Q: The target is a thioredoxin-like fold domain-containing protein from Geomicrobium.

Target sequence: MIAELSEQQFNEYERGYVLVVSPFCYTCQIAERFVYEASKVCGIEGSVYKINLQLTKHVAEKEQIMSVPTLLYKDGEHRERLVTMKSVLNVVHWMSAREEEH

Starting nanobody, numbered sequentially: QVQLVESGGGLVQAGGSLRLSCAASGRTRSINFIGWFRQAPGKEREIVGAINYLVSTTYYADSVRGRVTISRDYAQNTVYLQMNSLKPEDTAVYYCAASLGRRLPLVFLPSYYQYWGQGTQVTVSS

Backbone model:
Amino acid sequence: MIAELSEQQFNEYERGYVLVVSPFCYTCQIAERFVYEASKVCGIEGSVYKINLQLTKHVAEKEQIMSVPTLLYKDGEHRERLVTMKSVLNVVHWMSAREEEH
Amino acid sequence: QVQLVESGGGLVQAGGSLRLSCAASGRTRSINFIGWFRQAPGKEREIVGAINYLVSTTYYADSVRGRVTISRDYAQNTVYLQMNSLKPEDTAVYYCAASLGRRLPLVFLPSYYQYWGQGTQVTVSS
Repeated sequence: MIAELSEQQFNEYERGYVLVVSPFCYTCQIAERFVYEASKVCGIEGSVYKINLQLTKHVAEKEQIMSVPTLLYKDGEHRERLVTMKSVLNVVHWMSAREEEH
Repeated sequence: QVQLVESGGGLVQAGGSLRLSCAASGRTRSINFIGWFRQAPGKEREIVGAINYLVSTTYYADSVRGRVTISRDYAQNTVYLQMNSLKPEDTAVYYCAASLGRRLPLVFLPSYYQYWGQGTQVTVSS
């Protein structure tokens, strides 16, 4: 289960992963499962989050979110994103690369 | 550039309760976990529990489960450790610590924490 952030919590969150989702989005449900399982494999379960674009419209605009699902990595002002999440392993590889670099 | 200050320690009789505070300042947005640790004389520093600073999810050592509660006051940037049913063996210096790391399995290890408070003494009399 991935914790959902408010807009205030998203702005407070300086470094880490946020899955951007929208209501009534089937592919977002699949992506959330992939991200949750990948977080366990990477040892960061409980330190990955999600935001609901219906409740965080300023975030969509500010972060220039063009599609959902999008897995966002934040590091201060730095941003990286994964928009195609095809499998748990795909997400594991993406997360592992960020954990090693950062 | 995170500073932590513990307070609320003191002398309490067995069976009593005490609430410790950990005030955080500086770059608090970088904090991922706050951990409470304790160190009795002649023993190594050990985990009491930890809290995810952003969303307040809590984790506890088995030895204190059911007797302690960790919480955060967002307005004050303060984390609390509420201890109930205190025993003489709970006598120790209590520390809060902050970690910028995201690895939950490491949250119980003192070496995972980069910033530490000065400690506050808790003494539980018989």

All effects on binding described here come from structure prediction, not from experiments.

What do L to N at position 100 and R to P at 103 do? In CDR3, L100 grazes target R15, and R103 hydrogen-bonds to target C42's backbone.

A: Predicted binding is much weaker, with no reliable pose. Proline cannot make that side-chain bond and may distort the loop, though either mutation could be responsible.

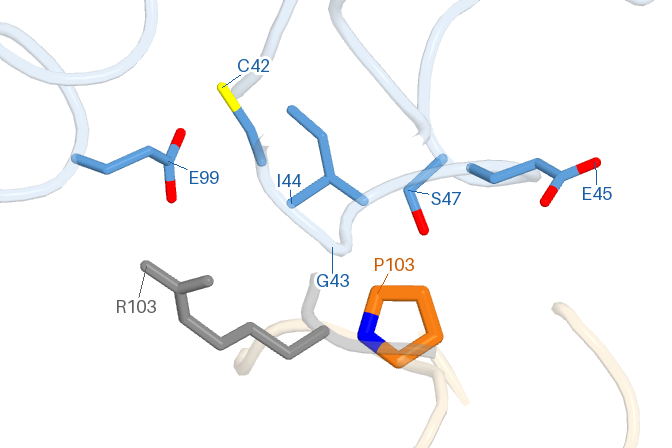
R to P at 103, overlaid on the parent's pose near target C42 and G43, with the old side chain gray, the new orange and target residues blue. Dashes in these pictures mark polar contacts in a single prediction; the text follows the consensus of the predictions, so the two can differ.

Q: Next come R to G at 29, L to F at 54, V to T at 55 and L to M at 100. R29 and L100 skim the target. In CDR2, L54 packs against target L5, Q9, E12, Y13 and Y49, and V55 against A3 and Y49.

A: The modelled interaction gets weaker. G29 gains a backbone bond to target E14 and T55 keeps valine's contacts, but F54 loses L5 and E12, perhaps fitting less well.

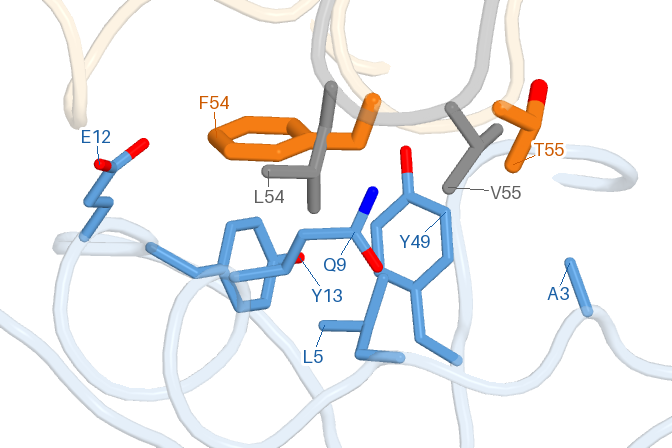
L to F at 54 and V to T at 55, near target A3, L5 and Y49.

Q: What about R to S at 27 and L to Y at 54? CDR1's R27 forms a salt bridge with target E14, and L54 rests against Y13 and Y49.

A: This design underperforms badly in silico and has no dependable pose. Serine cannot pair charges, and tyrosine may be too bulky.

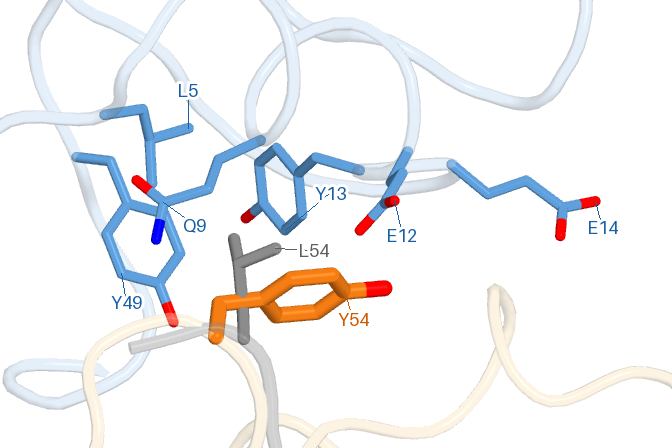
L to Y at 54, near target Q9, Y13 and Y49.

Q: And P to R at 105, where the proline brushes target G43?

A: Predicted binding is stronger, making this the parent sequence. R105 only grazes target K40, so contacts do not explain the gain.

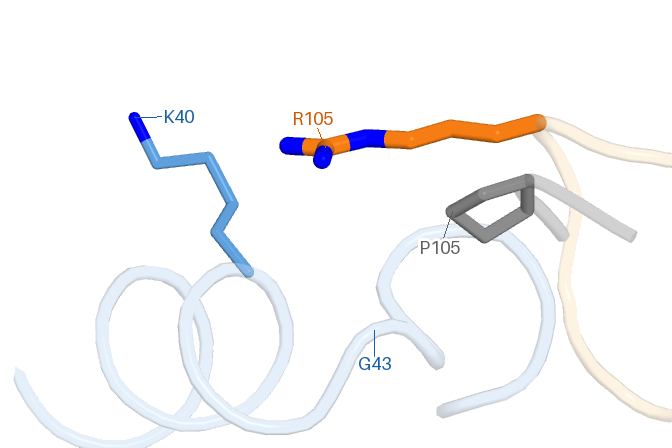
P to R at 105, near target K40 and G43.

Q: Consider N to Q at 32, Y to W at 53, V to D at 55 and Q to E at 114. N32 and Q114 lack steady contacts, Y53 skims target E12, and V55 packs against A3 and Y49.

A: The set is predicted to be very damaging. Q32 hydrogen-bonds to target R15 and S47, and D55 to Y49, but the A3 contact disappears, along with bonds to N11 and Q9. Burying a charge at 55 may be costly.

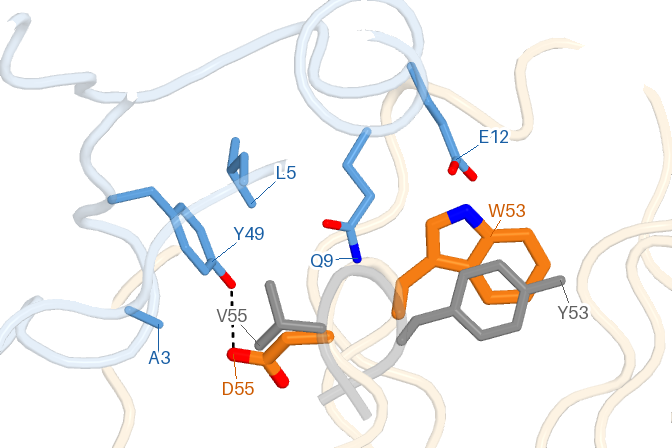
V to D at 55 and Y to W at 53, near target A3, E12 and Y49.

Q: How about R to N at 29, V to A at 55, R to S at 102 and R to H at 103? R29 contacts target N11 and E12, V55 meets A3 and Y49, and R103 grazes C42. R102 lies against I44 and S47 and salt-bridges E99.

A: The modelled interaction gets far weaker, and no convincing pose emerges. Losing the salt bridge is one plausible cause.

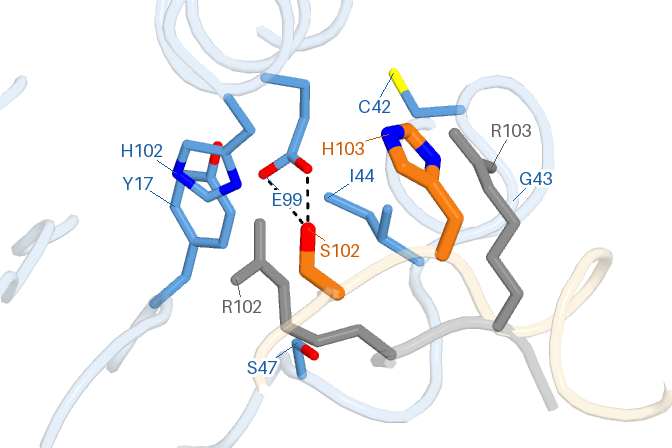
R to S at 102 and R to H at 103, near target I44, S47 and E99.

Q: What follows from R to M at 29, S to L at 30, R to Q at 102 and L to G at 104? R29 touches target N11 and E12, S30 hydrogen-bonds to E14, R102 pairs with E99, and L104 covers E45 and G46.

A: Predicted binding drops sharply, leaving the pose uncertain. Removing two positive charges beside glutamates, plus leucine's packing surface, probably contributes.

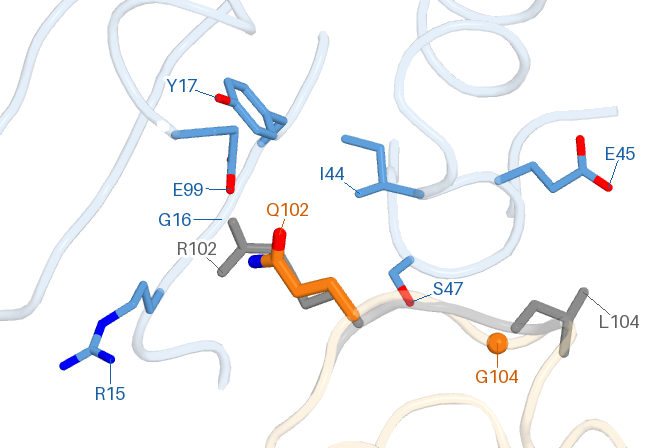
R to Q at 102 and L to G at 104, near target E45, S47 and E99.

Q: Suppose S to L at 30 comes with L to V at 54. S30 bonds to target E14, and L54 spans L5, Q9, E12, Y13 and Y49.

A: The pair outperforms the parent sequence in silico and replaces it. L30 packs against target E14 and R15, while V54 retains Y13, Y49 and a backbone bond to Q9. Leucine may suit the carbon stems of those charged residues, but neither mutation is isolated.

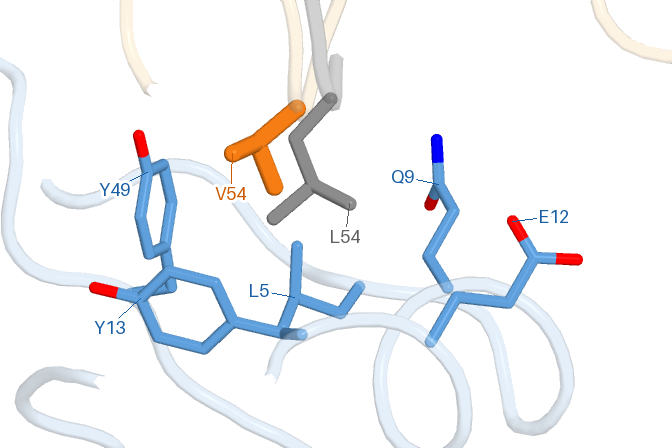
L to V at 54, near target Q9, Y13 and Y49.

Q: Does P to A at 110 matter? This CDR3 proline has no steady target contact.

A: It is predicted to be tolerated, with little change, and the parent sequence stays. Alanine makes no lasting contact either.

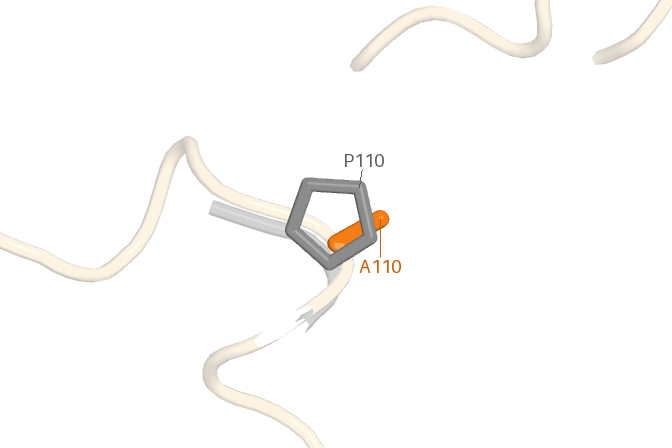
P to A at 110, with no target residue close enough to draw.

Q: Now take F to G at 33, Y to W at 53, V to I at 107 and P to A at 110. Of these, only F33 touches the target, lightly, at S47.

A: Together they are predicted to be advantageous and enter the parent sequence. None makes steady contact, but the nanobody's L104 gains packing against target G46 and S47. Removing the phenylalanine might let CDR3 settle closer.

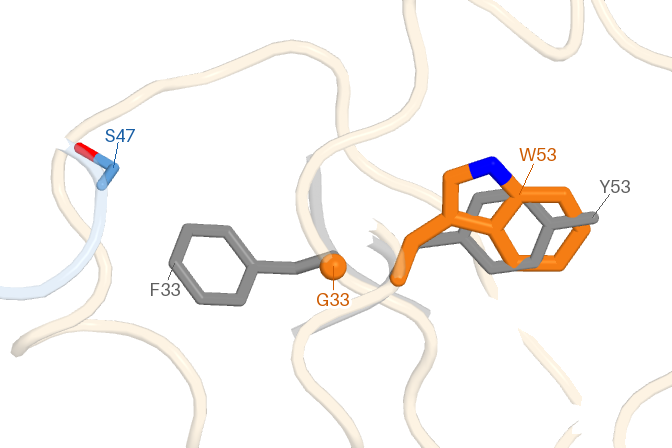
F to G at 33 and Y to W at 53, with target S47.

Q: What of N to F at 52? This CDR2 asparagine hydrogen-bonds to target Y49 and G46's backbone.

A: Predicted binding is far weaker. F52 holds no steady contact, and other links to target A3, Q9 and E14 vanish. The small polar side chain seems to anchor the interface.

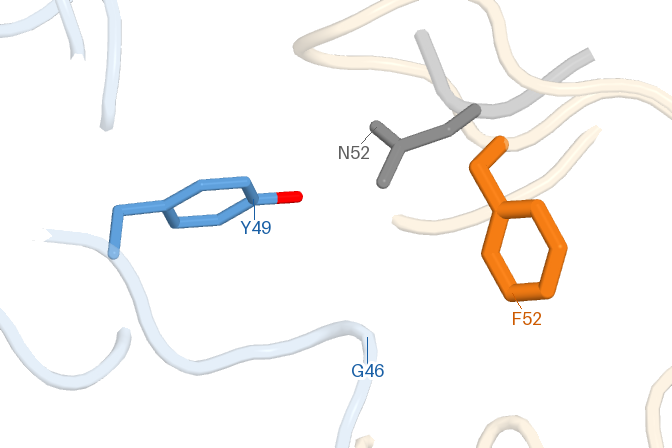
N to F at 52, near target G46 and Y49.

Q: And R to N at 102 with R to T at 103? R102 touches target Y17, I44 and S47 and pairs with E99, while R103 skims G43 and I44.

A: In silico, the design underperforms by a wide margin. N102 bonds to target E45, G46 and S47, and T103 to G43, but the salt bridge and Y17 packing go, as does N52's bond to G46. New hydrogen bonds apparently cannot replace arginine's reach and charge.

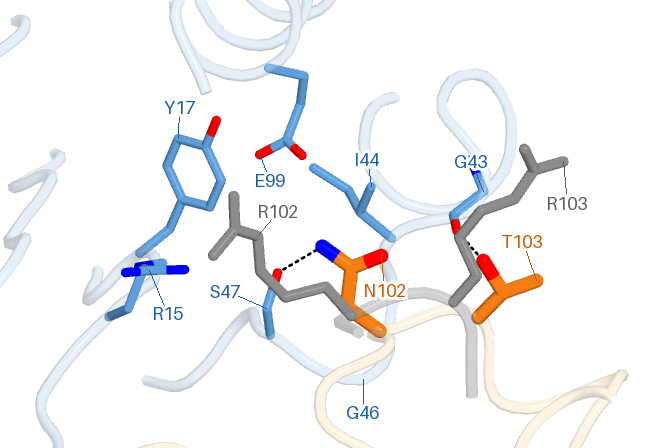
R to N at 102 and R to T at 103, near target G43, S47 and E99.

Q: How do R to E at 29 and L to D at 30 fare? R29 lies against target E12 and E14, and L30 against E14 and R15.

A: They are predicted to be severely damaging, with no trustworthy pose. The target's glutamates probably repel the added acids.

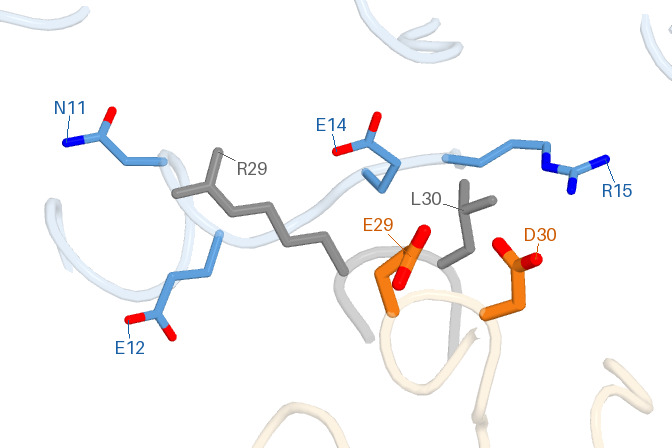
R to E at 29 and L to D at 30, near target E12, E14 and R15.

Q: Consider R to H at 29, L to F at 30, N to D at 32 and V to Y at 54. R29 and L30 flank target E14, N32 grazes Y13, and V54 packs against Y13 and Y49.

A: The modelled interaction gets much weaker, and placement is unreliable. The rings may crowd the interface, though the added acid could also matter.

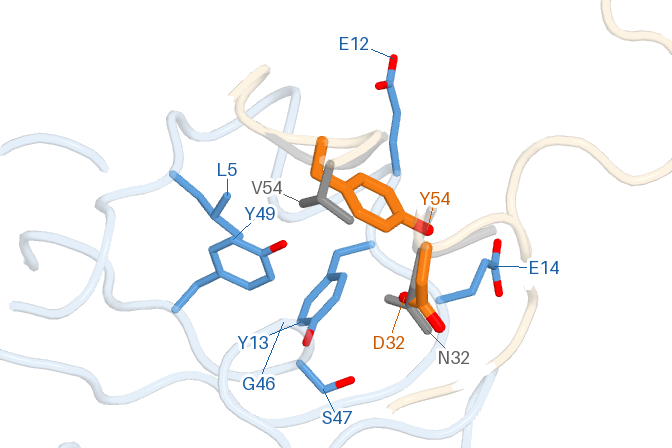
V to Y at 54 and N to D at 32, near target Y13 and Y49.

Q: What about N to Q at 32, V to R at 55, R to K at 102 and L to F at 104? N32 brushes target Y13, V55 meets A3 and Y49, R102 pairs with E99, and L104 covers G46 and S47.

A: Predicted binding falls steeply, without a clear pose. Lysine preserves the charge, but R55 and F104 may be too large.

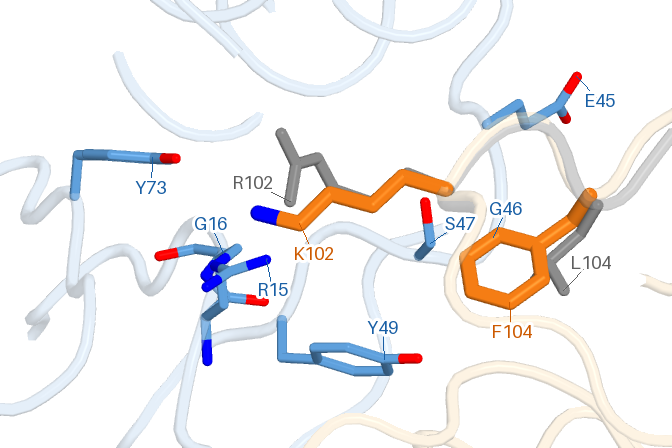
R to K at 102 and L to F at 104, overlaid on the parent's pose near target G46 and S47.

Q: Then there are I to M at 34, V to T at 55, L to A at 104 and Y to A at 112. I34 and Y112 lack steady contacts, V55 touches target A3 and Y49, and L104 touches G46 and S47.

A: This design heavily underperforms in silico, with no settled pose. Reduced nonpolar packing or altered loop support could explain it.

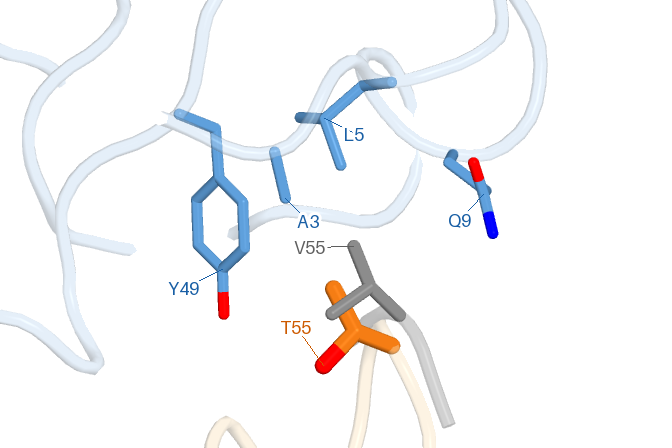
V to T at 55, near target A3 and Y49.

Q: And N to D at 32 with V to R at 54? N32 skims target Y13, while V54 rests against Y13 and Y49.

A: Predicted binding is much weaker, and the pose is uncertain. A long, charged arginine may fit poorly against the tyrosines, though D32 could share the blame.

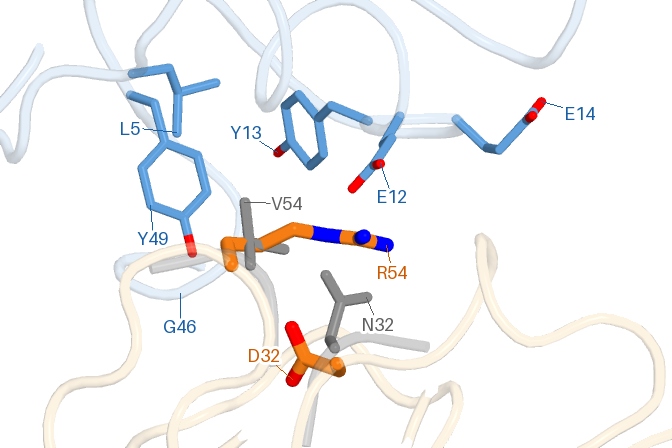
V to R at 54 and N to D at 32, near target Y13 and Y49.

Q: Which design comes out best?

A: The one carrying L30, G33, W53, V54, R105, I107 and A110. It far outperforms the start in silico, with a confidently modelled interface.

Its sequence: QVQLVESGGGLVQAGGSLRLSCAASGRTRLINGIGWFRQAPGKEREIVGAINWVVSTTYYADSVRGRVTISRDYAQNTVYLQMNSLKPEDTAVYYCAASLGRRLRLIFLASYYQYWGQGTQVTVSS

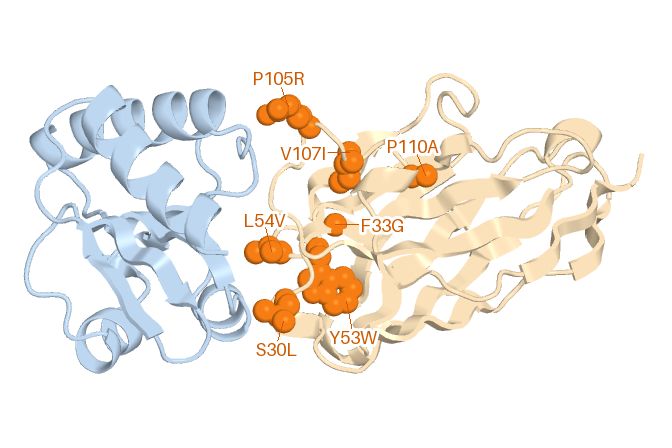
The final complex, with the target pale blue, the nanobody pale orange and mutated side chains as orange spheres.

Q: What does this target want from a binder?

A: The predictions favor arginines facing its glutamates: R27 with target E14, framework R72 with E12, and R102 with E99, with R29 lying along E12 and E14. They favor hydrogen bonds from N52 to target G46 and Y49, and from framework Y74 to Q9. Modest nonpolar side chains supply the packing: L30 against target E14 and R15, V54 and V55 around Y49, and L104 against G46 and S47.

They disfavor phenylalanine at 52, acids at 29 and 30, rings or arginine at 54, charges at 55, and replacing R102 or L104. Apart from position 52, those warnings rest on combined mutations, so individual blame remains uncertain.